The target is a DUF2249 domain-containing protein from Vibrio tapetis.

Target sequence: MDLQQVTSLDVSELEPPQPMQLITAALQKLAIGEVVSVKHRRIPFPLFDMLAGRFDYFCDEITSSHYQIYFWQLKDSKAKALAEHLSLNSRSKDQRDLEKLDLEKLALKKLGNHKSSSEHDK

Starting binder sequence: MKFYKIREVLREAFGDSRIYLFAKKEGDFVYVYFLFESEEKESAYVAKMPLKDFEKYLKKGPEYLLGYIMDRAGEKIPPEEFEKAKKKAKKEL

Computed backbone of the complex, before any changes:
């Protein structure tokens, strides 16, 4: 039975104060073993200060206007591992999305170096 | 239009936290200072925003202004700098 649960939020196009309101509401409901995953346009430094000592997180910079942030309960090693897997899976999806550029790369062929992000096999 | 206190409006979102805010108009811009205070941390910020945006968000409500400012906070400053700026601003009243 899979007891892991992920709440996914995309706040990247929402007007303030909605990003903060949605993220904090999700965190108030966060249980052990669960992760909140947030797509954001910026690094919300004041929010991180507000949550200091209450939640763990890490933030992936995908582009200068796209950050993926993962939150989980303090000392929750299972949720942390889930967040790390989500991060790796998201980057693998980004790799596949970049395949849309492969038509141009096939035409150029000079840029065909394959340094992919790592992905853990189960 | 120099001092605003918005701590009670967003209490649920910030738990035990308190937020102090004041603004200083300089021409077509406003410098907004805020201090975030909780059991765990004390942090201060200053954000510069166009006067038109400040007035727009202030009219929408203090929680909108605060959310906008926190989302676009420009520079983290020492809490001592917040207090110094607050004291100076009060003297100008």
């Amino acid at each position: 039975m899979d007891l892991q649960q992920v709440t996914s939020l995309d706040v990247s196009e929402l007007e303030p104060p909605q990003p903060m309101q949605l993220i904090t509401a999700a965190l108030q409901k966060l249980a052990i073993g669960e992760v909140v995953s947030v797509k954001h346009r910026r690094i919300p430094f004041p929010l991180f200060d507000m949550l200091a000592g209450r939640f763990d997180y890490f933030c992936d910079e995908i582009t200068s206007s796209h950050y993926q942030i993962y939150f989980w309960q303090l000392k929750d090693s299972k949720a942390k591992a889930l967040a790390e897997h989500l991060s790796l899976n998201s980057r693998s999806k980004d790799q596949r999305d970049l395949e849309k550029l492969d038509l141009e790369k096939l035409a150029l062929k000079k840029l065909g170096n394959h340094k992919s992000s790592s992905e853990h096999d189960k | 239009m120099k001092f605003y206190k918005i701590r009670e409006v967003l209490r649920e979102a910030f738990g035990d936290s308190r937020i102090y805010l004041f603004a200083k108009k300089e021409g077509d811009f406003v410098y907004v200072y805020f201090l975030f205070e909780s059991e765990e941390k004390e942090s201060a910020y200053v954000a510069k925003m166009p006067l038109k945006d400040f007035e727009k968000y202030l009219k929408k409500g203090p929680e909108y202004l605060l959310g906008y400012i926190m989302d676009r906070a420009g520079e983290k400053i020492p809490p001592e700098e917040f207090e110094k700026a607050k004291k100076k601003a009060k003297k100008e009243l």

All structures and binding effects described here were computed, and none was measured.

## Mutant 1: positions 43 and 76

Ser43→Asp with Lys76→Asn was predicted to weaken binding, and no reliable complex emerged. Binder Ser43, on the third strand, had hydrogen-bonded to target Asp49, while Lys76, in a loop, had formed a salt bridge with it. Adding a negative charge beside that acid while removing a positive one probably made the site repulsive.

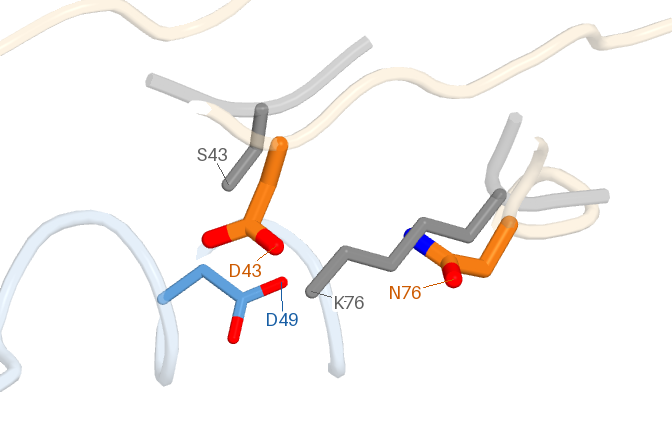
Ser43→Asp and Lys76→Asn near target Asp49, with old side chains in gray, new ones in orange and target residues in blue. Throughout, dashed lines are the polar contacts of just the one model drawn; the discussion ignores those that don't recur across predictions.

## Mutant 2: positions 14, 57 and 85

For Phe14→Leu, Tyr57→His and Ala85→Leu, the predicted effect was negative. The binder's placement became uncertain. Its Phe14, in the first helix, had rested against target Met50, its Tyr57 had only grazed target Pro16, and its Ala85 had no consistent contact. No single substitution could be blamed.

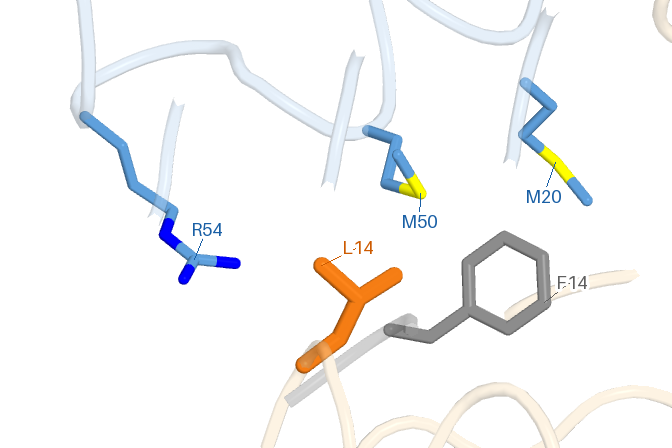
Phe14→Leu near target Met20, Met50 and Arg54, with the mutant overlaid on the earlier pose.

## Mutant 3: position 71

Asp71→Thr decreased predicted affinity and left no dependable binding mode. Binder Asp71, in the third helix, had touched target Pro16 and formed a salt bridge with target Arg42. Threonine is neutral and branches close to the backbone, so it presumably could not replace the carboxylate.

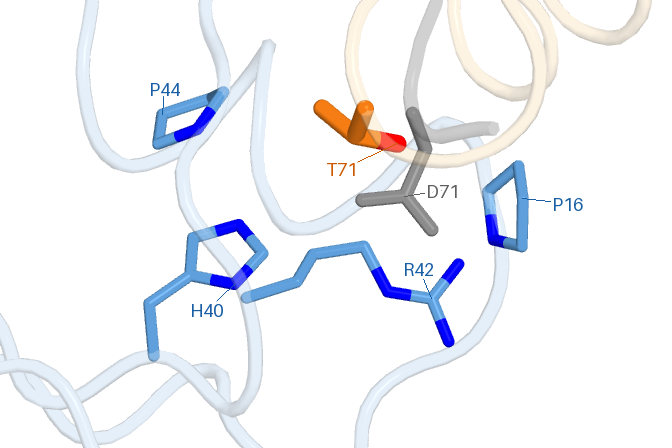
Asp71→Thr beside target Pro16, His40, Arg42 and Pro44.

## Mutant 4: positions 13 and 67

With Ala13→Leu and Gly67→Leu, predicted affinity increased sharply, making this the current lead. Both original helix residues had hardly reached the target. Binder Leu13 now lay against target Thr24, Leu27, Leu51 and Phe55, with a backbone hydrogen bond to Arg54, while binder Leu67 met target Met20 and Gln21. The longer side chains probably filled empty space at the interface, though their separate contributions were unknown.

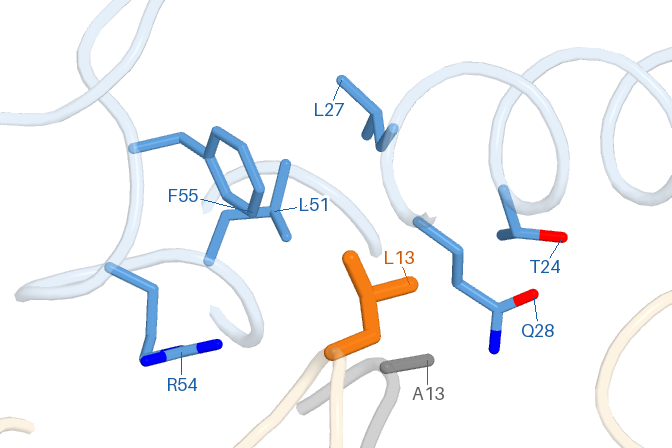
Ala13→Leu among target Thr24, Leu27, Leu51 and Phe55, with the old binder overlaid on the new pose.

## Mutant 5: position 74

Gly74→Pro was predicted to strengthen binding and was carried forward. The glycine, in the loop after the third helix, had no stable contact, whereas the proline sat against target Pro46. Binder Met70 also made contact with that residue. The new ring supplied nonpolar surface and may have stiffened the loop.

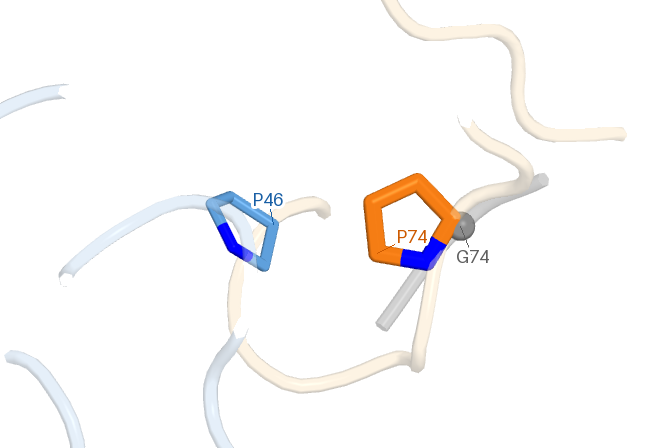
Gly74→Pro next to target Pro46.

## Mutant 6: position 76

Lys76→Arg left predicted affinity essentially unchanged and was not kept. Both side chains formed a salt bridge with target Asp49, suggesting that either positive group served equally well.

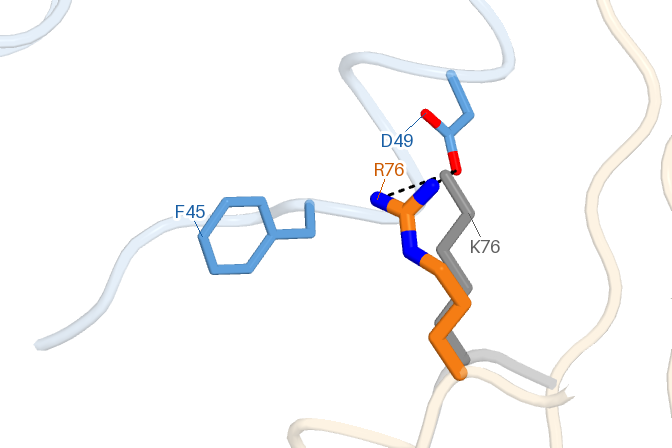
Lys76→Arg near target Phe45 and Asp49.

## Mutant 7: positions 71 and 76

The predicted effect of Asp71→Asn with Lys76→Leu was strongly negative. Binder Asn71 kept the aspartate's contacts with target Pro16, Pro19 and Met20, but lost its hydrogen bond to the Met20 backbone. Binder Leu76 gave up the salt bridge to target Asp49 and found no replacement. Either polar loss, or both, could have been responsible.

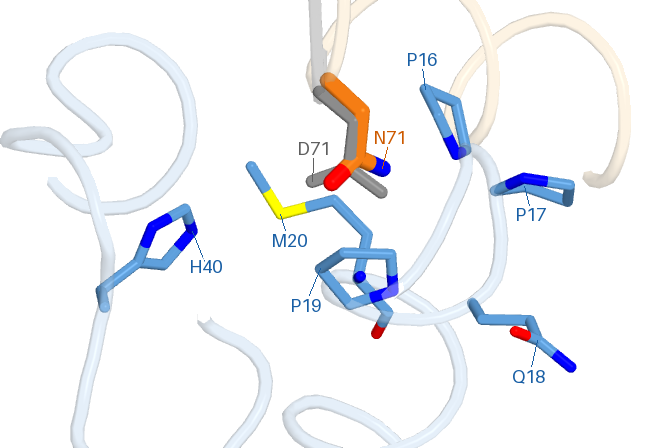
Asp71→Asn beside target Pro16, Pro19, Met20 and His40.

## Mutant 8: position 68

Tyr68→Trp had a roughly neutral predicted effect, so the current lead stayed. Both residues, in the binder's third helix, covered target Pro16 and Pro17. Aromatic faces stack well against proline, and the larger ring apparently added little.

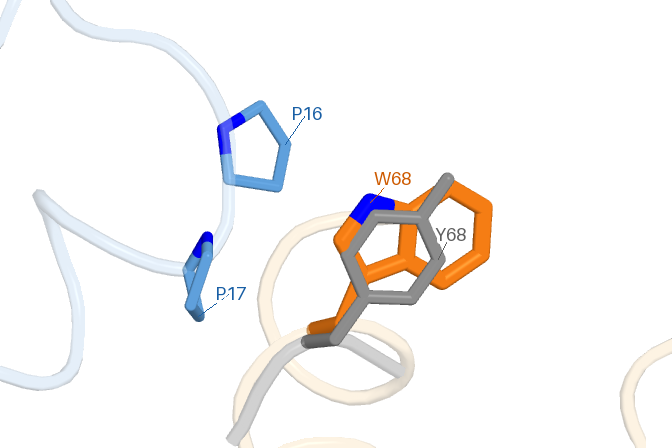
Tyr68→Trp against target Pro16 and Pro17.

## Mutant 9: positions 40, 71 and 74

Together, Glu40→Ile, Asp71→Phe and Pro74→Gly were predicted to weaken binding greatly. No convincing complex was modelled. Binder Glu40, in a loop, had touched target Ala52 and Gly53. The other two substitutions removed the carboxylate that bonded to the target's Met20 backbone and the ring that met its Pro46, and both losses probably contributed.

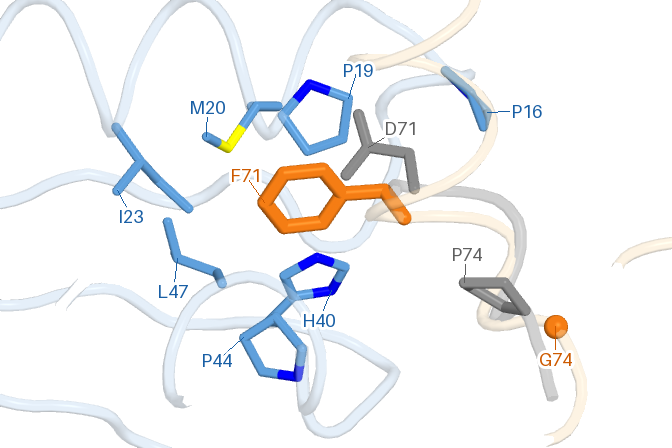
Asp71→Phe and Pro74→Gly near target Pro16, Met20, His40 and Pro44.

## Mutant 10: positions 13, 34 and 36

Predicted affinity hardly moved with Leu13→Glu, Phe34→Leu and Phe36→Tyr, and none was kept. Binder Glu13 lost target Leu27 and the backbone bond to Arg54, but still touched Thr24 and Phe55 and hydrogen-bonded to Gln28. On the binder's second strand, Leu34 reached target Met50 and Tyr36 added a hydrogen bond to its backbone. Gains and losses may have cancelled.

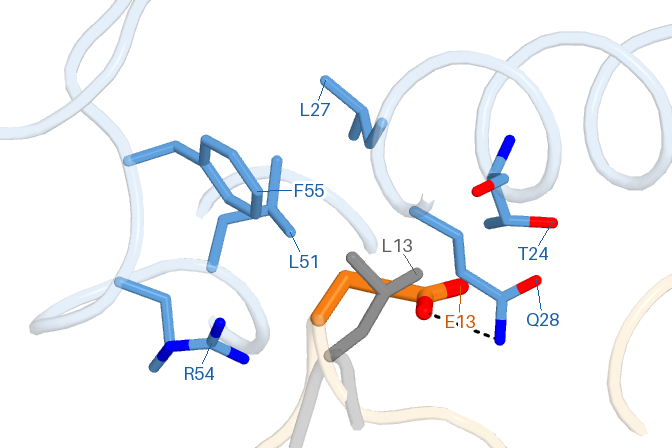
Leu13→Glu among target Thr24, Leu27, Gln28 and Phe55.

## Mutant 11: position 17

Ser17→Lys had a positive predicted effect and joined the current lead. The serine, in the loop after the first helix, had made no lasting contact. The lysine lay along target Met50 and hydrogen-bonded to the backbone of Met50 and Ala52. A long side chain tipped with an amine seemed well suited to the exposed carbonyls at the end of this target helix.

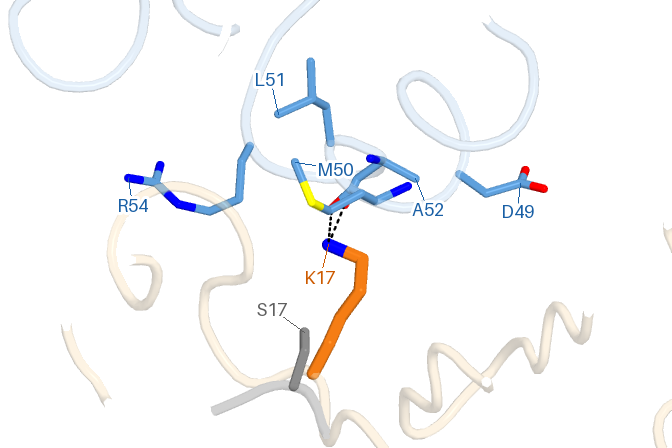
Ser17→Lys near target Met50, Leu51 and Ala52.

## Mutant 12: position 71

Asp71→Arg produced a large decrease in predicted affinity, and the binder had no well-defined placement. The aspartate had fitted against target Pro16, Pro19 and Met20, accepting a hydrogen bond from the Met20 backbone. Arginine is much larger, cannot accept that bond with its side chain, and probably brought an unwelcome positive charge near target Arg42.

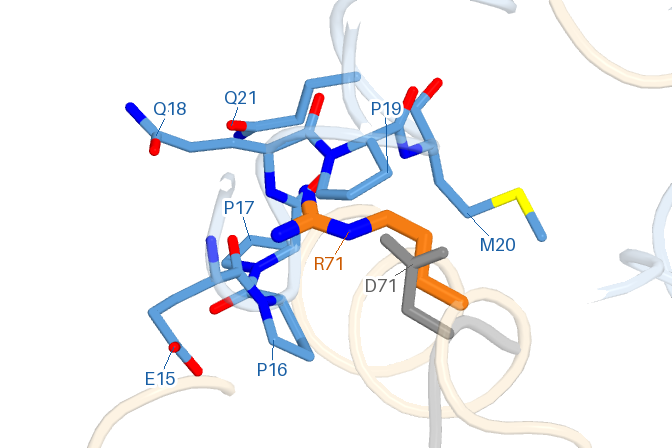
Asp71→Arg near target Pro16, Pro19 and Met20, with the mutant overlaid on the earlier pose.

## Mutant 13: position 41

Lys41→Tyr was predicted to leave binding about the same and was not adopted. In this binder loop, the salt bridge to target Asp49 gave way to a hydrogen bond, and the ring touched both Asp49 and Ala52. A positive charge here appeared to be optional.

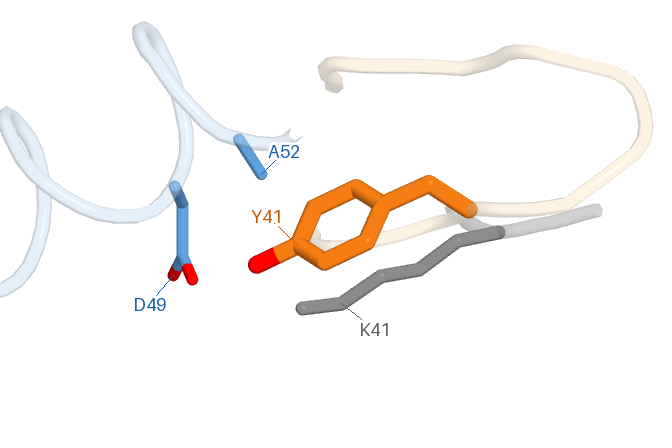
Lys41→Tyr beside target Asp49 and Ala52.

## Mutant 14: positions 41, 64 and 71

Predicted affinity decreased with Lys41→Arg, Tyr64→Lys and Asp71→Glu. Binder Arg41 kept the salt bridge to target Asp49. Binder Lys64, in the third helix, lost the tyrosine's contact with target Pro17 and only brushed Gln21. Binder Glu71 still bonded to the target's Met20 backbone, but its own backbone no longer bonded to Arg42. The missing ring and the longer acid were both plausible causes.

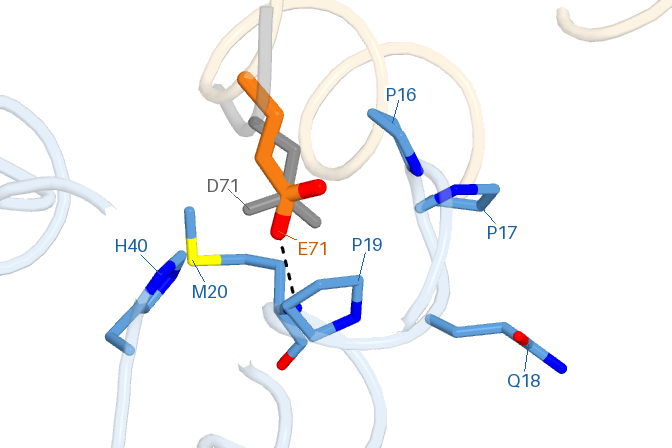
Asp71→Glu beside target Pro16, Pro17, Pro19 and Met20.

## Mutant 15: position 17

Lys17→Tyr was predicted to weaken binding substantially. The tyrosine still touched target Met50, but both hydrogen bonds to the target backbone disappeared, and binder Leu13 lost target Met50 and Leu51. This suggested that the lysine's value lay in its flexible reach and its amine more than in simple contact.

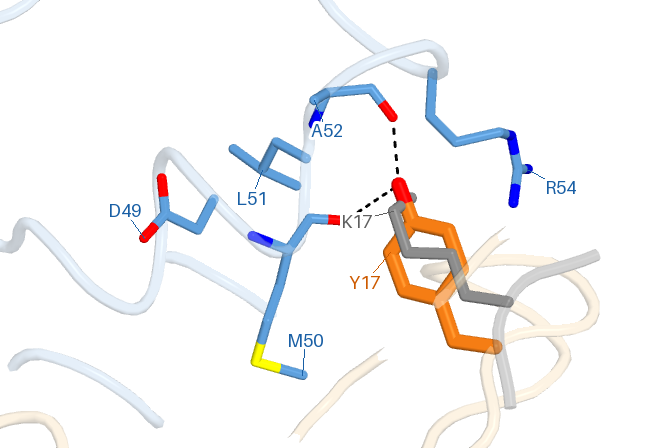
Lys17→Tyr near target Met50, Leu51 and Ala52.

## Mutant 16: positions 67 and 68

Leu67→Ile with Tyr68→Leu had a negative predicted effect. Binder Ile67 kept target Met20 but lost Gln21, while binder Leu68 still touched target Pro16 and Pro17. The earlier branching of isoleucine, or the loss of an aromatic face over the prolines, may have loosened the fit.

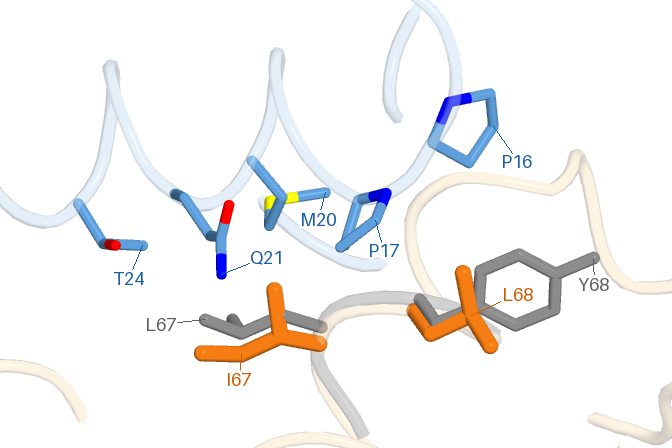
Leu67→Ile and Tyr68→Leu near target Pro16, Pro17, Met20 and Gln21.

## Mutant 17: positions 14, 72 and 73

Phe14→Leu, Arg72→Ile and Ala73→Gly increased predicted affinity, and all three entered the current lead. The contacts explained little: binder residue 14 still met target Met50, residue 72 still met Pro16, and residue 73 still skimmed Arg42. Binder Asp71 did gain target Pro17. Removing a positive charge near target Arg42 may have helped, but no substitution was isolated. Phe14→Leu had also appeared in mutant 2, so its own effect remained unclear.

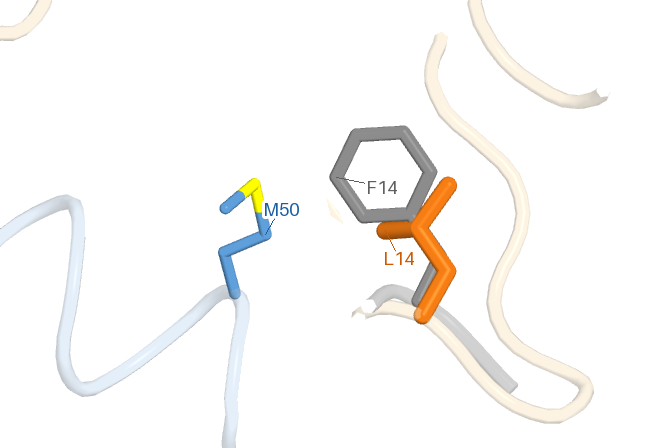
Phe14→Leu against target Met50.

## Mutant 18: positions 12, 18 and 91

Glu12→Asp, Arg18→Glu and Lys91→Asp made no appreciable difference to predicted affinity and were set aside. Binder residue 12, in the first helix, bonded to target Arg54 through its backbone, which the shorter side chain preserved. Binder residues 18 and 91 had no regular contact before or after. The salt bridge from binder Lys41 to target Asp49 vanished without evident cost.

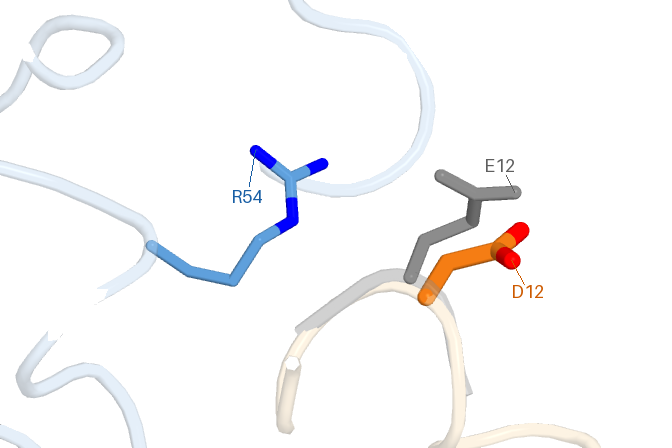
Glu12→Asp beside target Arg54.

## Mutant 19: position 36

For Phe36→Ala, the predicted effect was negative, and the current lead stood. The phenylalanine had covered target Asp49 and Met50, whereas the alanine touched Pro46 and Met50. Binder Lys17 also lost its bond to the target's Met50 backbone, and binder Leu13 lost contact with that residue. Despite some new contacts nearby, removing the ring seemed to unsettle this patch.

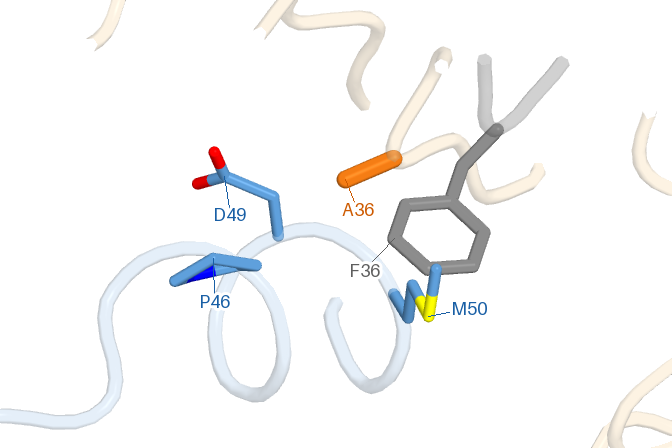
Phe36→Ala near target Pro46, Asp49 and Met50.

## What the predictions favor

The best design overall was mutant 17, which carried Ala13→Leu, Phe14→Leu, Ser17→Lys, Gly67→Leu, Arg72→Ile, Ala73→Gly and Gly74→Pro. Its interface was modelled with confidence, and its predicted affinity was far above that of the starting binder.

Final binder sequence: MKFYKIREVLRELLGDKRIYLFAKKEGDFVYVYFLFESEEKESAYVAKMPLKDFEKYLKKGPEYLLLYIMDIGPEKIPPEEFEKAKKKAKKEL

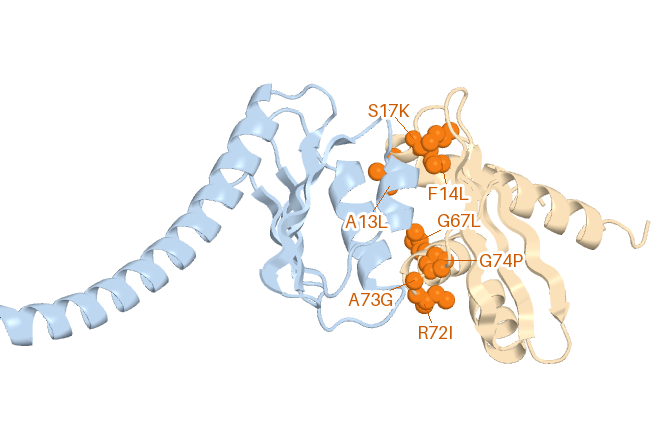
The final complex, with the target in pale blue, the binder in pale orange and side chains that differ from the start as orange spheres.

The predictions favored covering the target's nonpolar surface with well-fitted side chains. Binder position 13 suited a residue long enough to reach target Thr24 and Phe55, with leucine retained and glutamate tolerated in one combination. Leucine at binder position 67 covered target Met20 and Gln21, and proline at 74 met target Pro46. Aromatic rings were favored at binder position 36, over target Met50, and probably at 64 and 68, over target Pro16 and Pro17.

The polar preferences were more specific. Binder position 71 favored aspartate, which in the final model bonded to the target's Met20 backbone and formed a salt bridge with Arg42. Every mutant that replaced it had lower predicted affinity. Binder position 17 favored lysine, reaching the backbone of target Met50 and Ala52. Target Asp49 was best served by hydrogen-bond donors and positive charge, including binder Tyr45 and either lysine or arginine at 76, while position 41 was more forgiving.

The predictions argued against a positive or bulky residue at binder position 71, tyrosine at 17, a small side chain at 36, and adding acid or stripping too much positive charge around target Asp49.